Designing a minibinder against a Chitinophaga sigma factor

A tyrosine set among basic side chains on a helix is the most distinctive residue of this site. It belongs to our target, an ECF-subfamily RNA polymerase sigma-70 factor from Chitinophaga. The structures here are computed, and each effect comes from comparing predicted interfaces, with nothing measured.

Target sequence: MPANEGLTDEELLLLLQSDDETALTVLYKRHWQPLFLQAYQVLKDKEACKDLVQELFTELWQKSRRIQLTVSLKAYLSASIRYKVFRHIRQNPVREELFDHLATRMDTASPESELAVKELQTLLNTLIETLPDKCREIFRMSREQHLSYKEIAIRLNVSVKTVENQISIAIRKLRSALGYVLLLIFFVKS

Starting binder sequence: MSEEEIEEKRDKALNKAEELMKKIRKVLKKINKNGSNKKDIKELLKLVKEFIKTMFKIDKLEEQLQ

The two are predicted to dock like this:
Amino acid sequence: MPANEGLTDEELLLLLQSDDETALTVLYKRHWQPLFLQAYQVLKDKEACKDLVQELFTELWQKSRRIQLTVSLKAYLSASIRYKVFRHIRQNPVREELFDHLATRMDTASPESELAVKELQTLLNTLIETLPDKCREIFRMSREQHLSYKEIAIRLNVSVKTVENQISIAIRKLRSALGYVLLLIFFVKS
Amino acid sequence: MSEEEIEEKRDKALNKAEELMKKIRKVLKKINKNGSNKKDIKELLKLVKEFIKTMFKIDKLEEQLQ
Repeated sequence: MPANEGLTDEELLLLLQSDDETALTVLYKRHWQPLFLQAYQVLKDKEACKDLVQELFTELWQKSRRIQLTVSLKAYLSASIRYKVFRHIRQNPVREELFDHLATRMDTASPESELAVKELQTLLNTLIETLPDKCREIFRMSREQHLSYKEIAIRLNVSVKTVENQISIAIRKLRSALGYVLLLIFFVKS
Repeated sequence: MSEEEIEEKRDKALNKAEELMKKIRKVLKKINKNGSNKKDIKELLKLVKEFIKTMFKIDKLEEQLQ
């Protein structure tokens, strides 16, 4: 058993700042599972979640001497993993599978959680309404009317490349906002 | 700006994002207990927008650390 297991997070951080690798091991064992579960609730990808948790502790080790916390270490780690999940979603676009998975989990929420989810779904719909008019129109023609890009191009008298560009813009804007809304739903409930 | 200064601003922005989530949770609980009204919905939207801005600020600071 590691000798440091009885120490507080504050005491372990001080030891970590003195290059005590055993302190890192204890902090990892103490915190990895809650952090993994926070990431997994959103990503549902065990390997990605493992990588994010590992990255977090690697950074903690590298930055330990520069860290001056105004909050508990637990709060700092939770904020950090939440940000890493957001960055992961931004860098790896929300795929239909991931979106359907998150939507299914929102539908199984408790009654009080269902109210919060409904309000956040209203915010997501509001974000779609904030798309530039041309971008929103093209996105809706593709998604709701099931028109091909060629059909959209003909109807709007624009090139297919223009349609592709507008869909790409819409997806990027919605992906960023969707990541924020999904993070809020999952982290506000916890 | 030094790398240390950028990291300090990033950590402060992370703390702000957590405080915004706490405020959002409080407003949602208030709405759940008392029903929705225009003032509470406006406050919720304001807090969500501020949270999104804070997350984009963190992204920019992270880019500077690259």

The binder has 66 residues in two helices, and initially the prediction cannot place it reliably on the target. Every mutation is made in the binder, on the running best.

Trial 1. D59->E leaves computed binding about where it was. The longer acid on helix 2 forms a salt bridge with target R90, but that pairing alone brings no advantage. The starting design remains the running best.

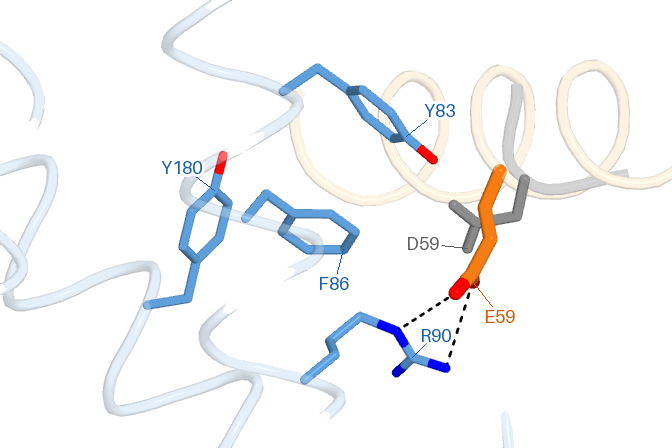
Binder D59->E near target Y83, F86, R90 and Y180, with the old side chain gray, the new one orange and target residues blue. In every panel, a dashed line is a polar contact in that particular model; the discussion ignores those that don't recur across predictions.

Trial 2. N15->S/F51->Y/D59->E comes out far ahead in the prediction and becomes the running best. S15 rests against target V71, Y51 against target L184, and E59 lies along target Y83 and R90, pairing with the arginine. Since E59 did little alone, the gain presumably needs at least one of the other two mutations.

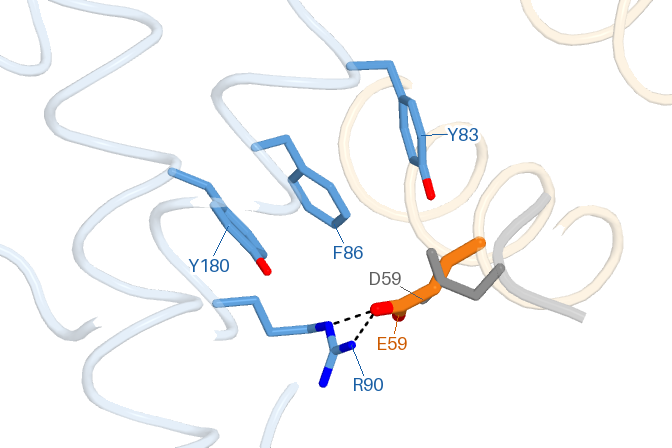
Binder D59->E with target Y83, F86, R90 and Y180.

Trial 3. D11->S is predicted to boost binding and is kept. The aspartate had a salt bridge to target K63 and a hydrogen bond to target Y76, whereas serine only grazes Y76 and target residues 66 to 68. Binder E7 switches its salt bridge from target R66 to K63, and binder R10 pairs with target E59. A small neutral residue may let the neighboring charges find better partners.

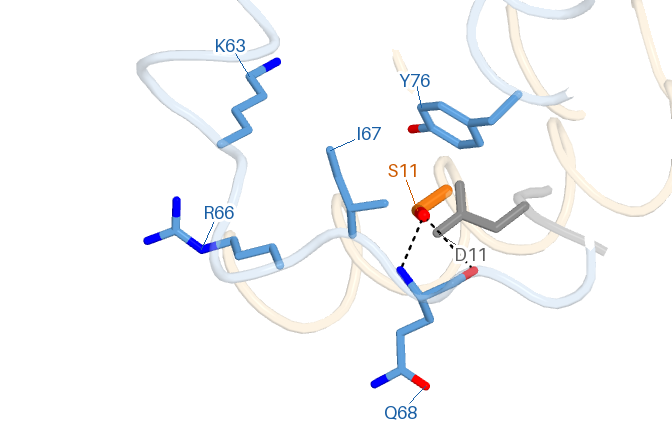
Binder D11->S with target K63, R66, Q68 and Y76.

Trial 4. With E8->I/K16->R/K53->E, computed binding goes up, and all three are carried forward. E8 only brushed target R66 and Q68, while isoleucine packs against both, a reminder that long polar side chains offer carbon surface too. Positions 16 and 53 make no lasting target contact before or after. Elsewhere, binder E19 gains a hydrogen bond to target T70. I8 is the likeliest contributor, though it is not tested alone.

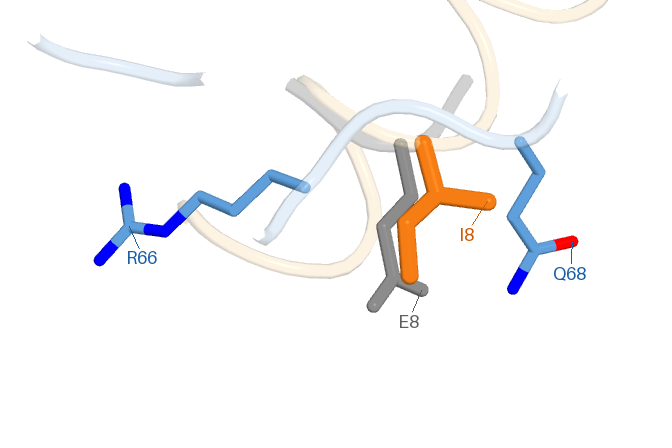
Binder E8->I with target R66 and Q68.

Trial 5. R10->K/E18->A is computed to be favorable and gives a new running best. Two salt bridges disappear, from R10 to target E59 and from E18 to target R82, and K10 sits near the like charge of target K63. However, A18 nestles against target V71 and A75, while binder S11 and S15 gain hydrogen bonds to target Y76 and the Q68 backbone, respectively. A closer fit of helix 1 may outweigh the lost charge pairs.

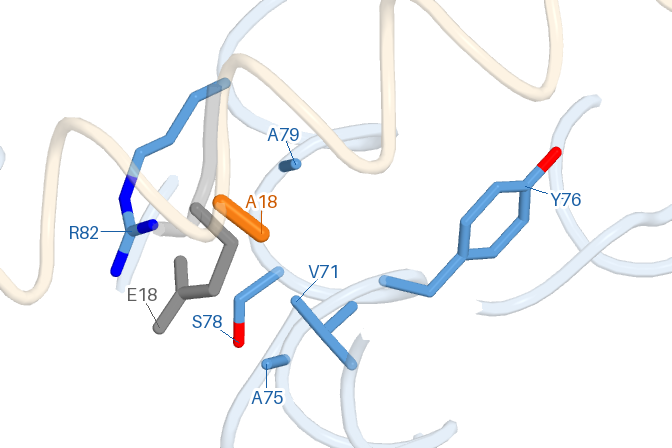
Binder E18->A with target V71, A75, A79 and R82.

Trial 6. S11->T/A18->G/R25->L is expected to reduce affinity and is dropped. T11 still touches target Y76 but lacks the serine's hydrogen bonds to it and to the Q68 backbone. G18 gives up the packing on target V71 and A75. L25 cannot replace the arginine's hydrogen bonds to the backbone of target F187, V188 and S190. Any of these losses could matter.

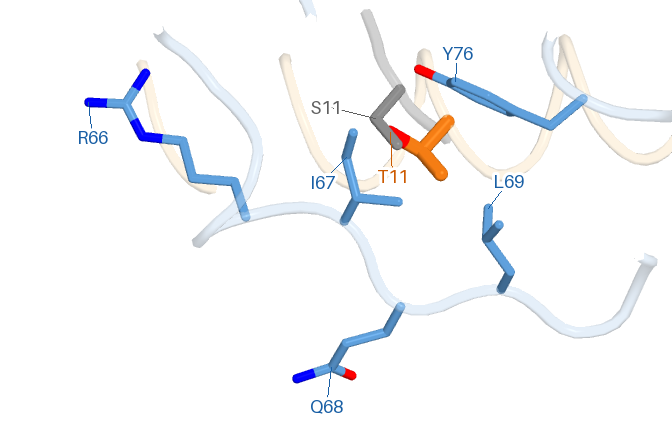
Binder S11->T with target Q68, L69 and Y76.

Trial 7. I8->E/M21->L/E59->D comes out behind in the prediction, so the running best stands. E8 keeps target R66 but loses Q68. M21 reached target R82, F187 and V188, whereas the branched leucine touches R82 and L184. D59 retains the bridge to target R90 and hydrogen-bonds to target Y83 and Y180. Lost packing at positions 8 and 21 is a plausible cause.

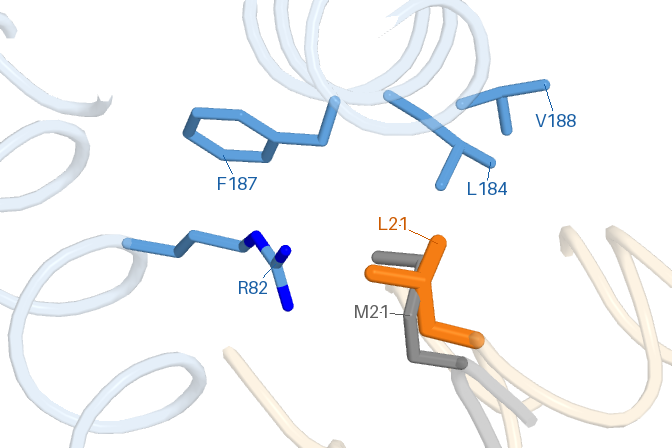
Binder M21->L with target R82, L184, F187 and V188.

Trial 8. E19->L/D40->T/K57->E makes little difference to predicted binding and is not adopted. Leucine preserves the contact with target V71 but loses the hydrogen bond to target T70, suggesting that this bond is dispensable. Positions 40 and 57 have no persistent target contact in either version.

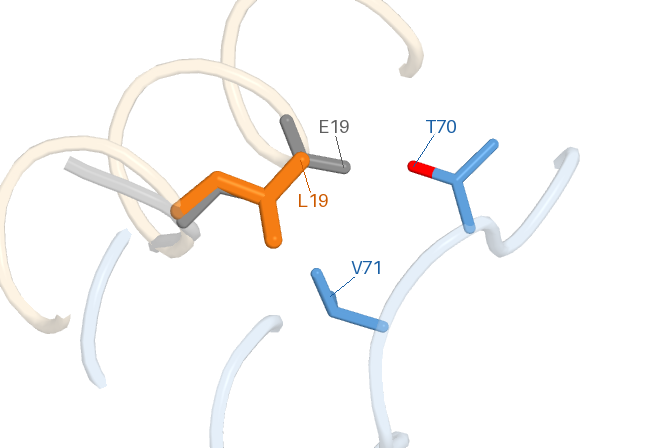
Binder E19->L with target T70 and V71.

Trial 9. For S15->Q/E59->D/E62->Q, computed binding holds level, and the running best stays. Glutamine 15 keeps the bond to the target Q68 backbone, adds bonds to target T70 and packs against target L69, V71 and Y76. D59 still pairs with target R90. Q62 loses the salt bridge to target R87 and the hydrogen bond to target Y83, but also ends a repulsion from target E59. Gains and losses may cancel.

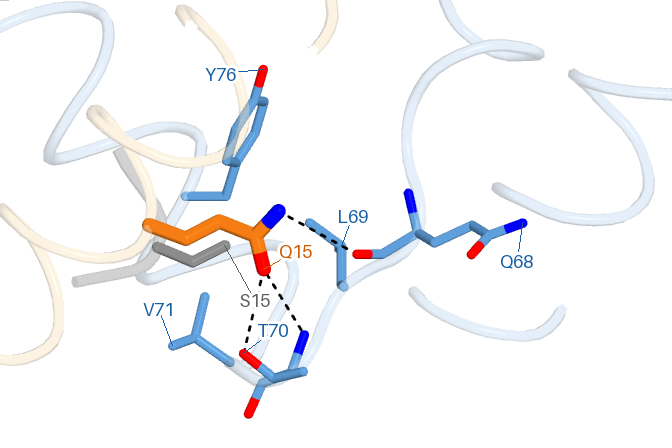
Binder S15->Q with target Q68, L69, T70, V71 and Y76.

Trial 10. K10->A/E19->R is predicted to diminish binding and is discarded. Alanine removes the like-charge encounter with target K63, and R19 contacts target T70 and V71 just as glutamate did, so the local contacts do not explain the decline. Indirect changes might: binder E7 trades target K63 for R66, and binder M21 loses target F187 and V188.

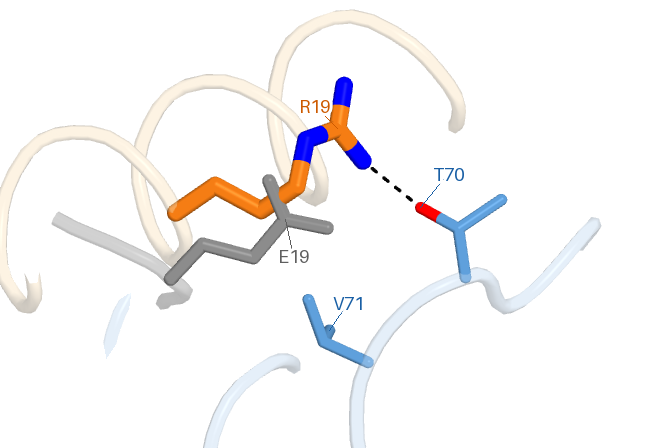
Binder E19->R with target T70 and V71.

Trial 11. I41->L/V48->M is computed to be neutral and is not kept. L41 meets target T122 as isoleucine did, and M48 adds target V181 to the valine's contact with L184. This stretch seems to accept different hydrophobic shapes without rewarding extra bulk.

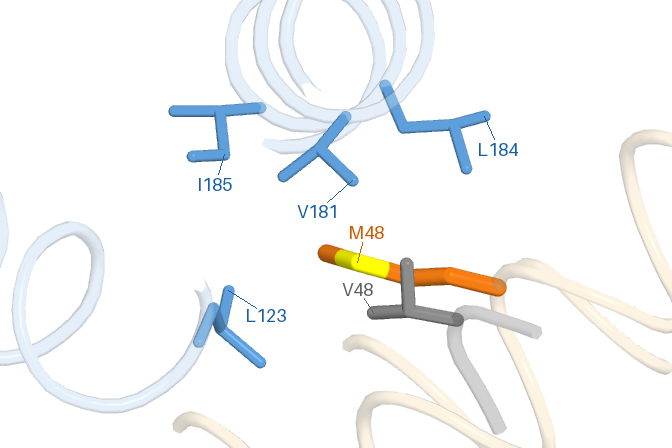
Binder V48->M with target L123, V181 and L184.

Trial 12. With S15->R/A18->M/M21->E, computed binding goes down sharply, and the set is rejected. R15 touches target V71 but loses the bond to the Q68 backbone. M18 keeps target A75 and exchanges V71 for A79. E21 gains a salt bridge to target R82 while abandoning F187 and V188. Binder S11 also loses its bond to target Y76. Larger residues may push helix 1 out of place, and a charge probably suits the hydrophobic patch poorly.

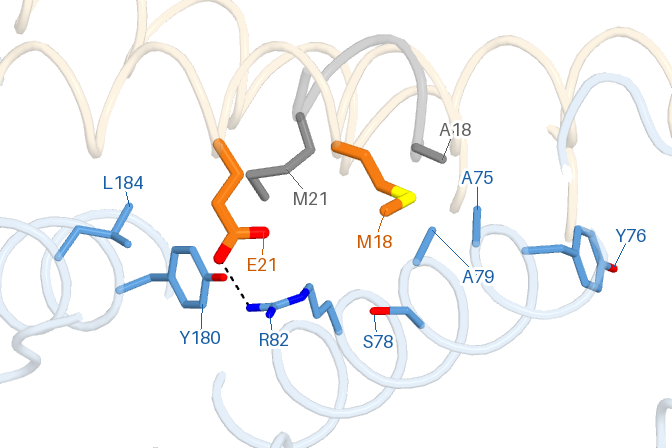
Binder M21->E and A18->M with target A75, A79, R82 and L184.

Trial 13. A18->D/E59->K falls far behind in the prediction and is set aside. D18 pairs with target R82 but loses V71, and the hydrogen bonds from binder S11 to target Y76 and from binder S15 to the target Q68 backbone vanish. K59 turns the attraction to target R90 into a repulsion. Either mutation, or both, could be responsible.

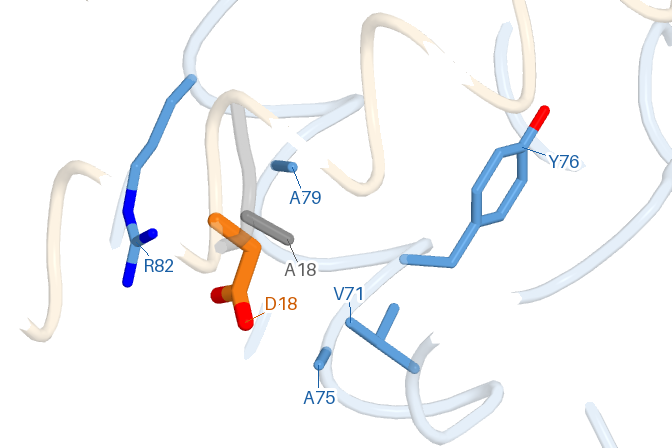
Binder A18->D with target V71, A75, A79 and R82.

Trial 14. S11->A/L14->S/I58->N is computed to be strongly unfavorable and goes no further. The binder can no longer be placed reliably, so only the old contacts guide us. S11 hydrogen-bonded to target Q68 and Y76, L14 lay against target Y76 and A79, and I58 against target Y83. Weakening the grip on both tyrosines probably unsettles both helices.

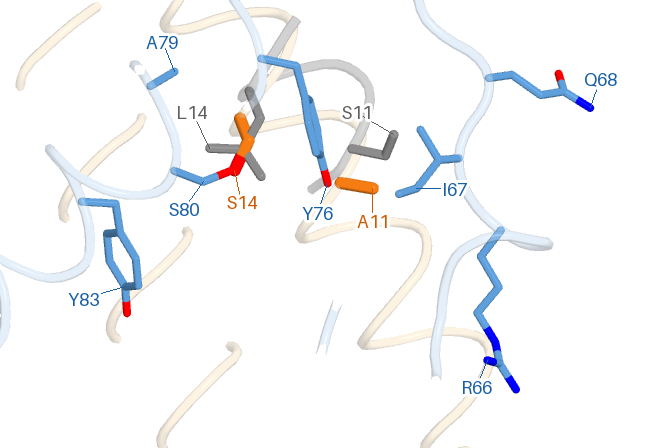
Binder S11->A and L14->S with target Q68, Y76, A79 and Y83.

Trial 15. S15->N/I41->R/F56->M leaves expected affinity about the same and is not retained. N15 keeps the bond to the target Q68 backbone and adds contacts with L69, T70 and Y76. R41 loses target T122 and just skims E119, while M56 covers target F86, R90 and Y180 as phenylalanine did. Asparagine is the starting residue at 15, so serine seems inessential in this background.

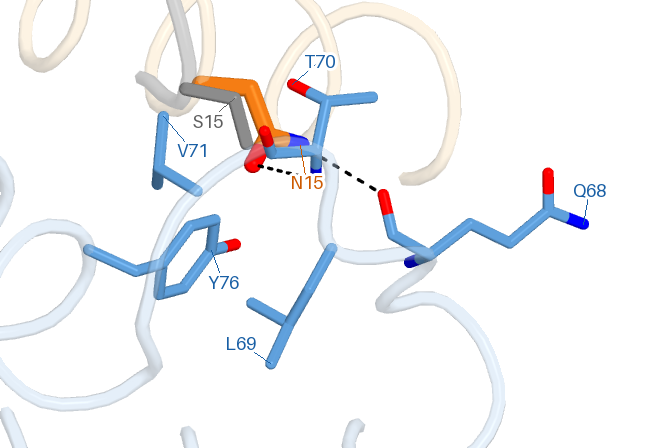
Binder S15->N with target Q68, L69, T70, V71 and Y76.

The best design overall comes from trial 5 and carries the mutations of trials 2 through 5. It is far ahead of the start in the prediction, with a confidently modelled interface.

Final binder sequence: MSEEEIEIKKSKALSRAAELMKKIRKVLKKINKNGSNKKDIKELLKLVKEYIETMFKIEKLEEQLQ

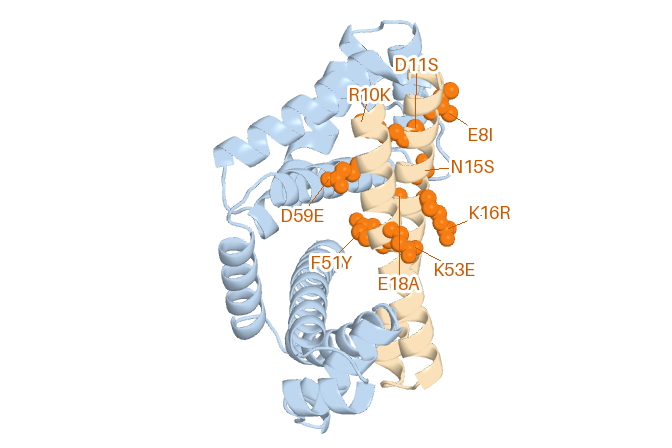
The final complex, with the target pale blue, the binder pale orange and side chains that differ from the start as orange spheres.

What does this target want? Most mutations came in groups, so individual preferences are largely inferred. On binder helix 1, the predictions favor a close fit to target Y76 and the neighboring loop: isoleucine at 8, serine at 11, leucine at 14, a neutral hydrogen-bonding residue at 15 and alanine at 18. Binder M21 and R25 hold the patch around target F187 and V188, by packing and backbone hydrogen bonds respectively.

On helix 2, they favor hydrophobic or aromatic residues at 48, 51, 56 and 58, facing target L184, F187, F86 and Y83, and an acid at 59 for target R90. Binder positions 40, 41 and 57 appear tolerant. They argue against aspartate at 11, bulk or charge at 18, a positive charge at 59, and polar replacements at 14, 21 and 58. Above all, designs that trade close packing for a salt bridge to target R82 fare poorly in the predictions.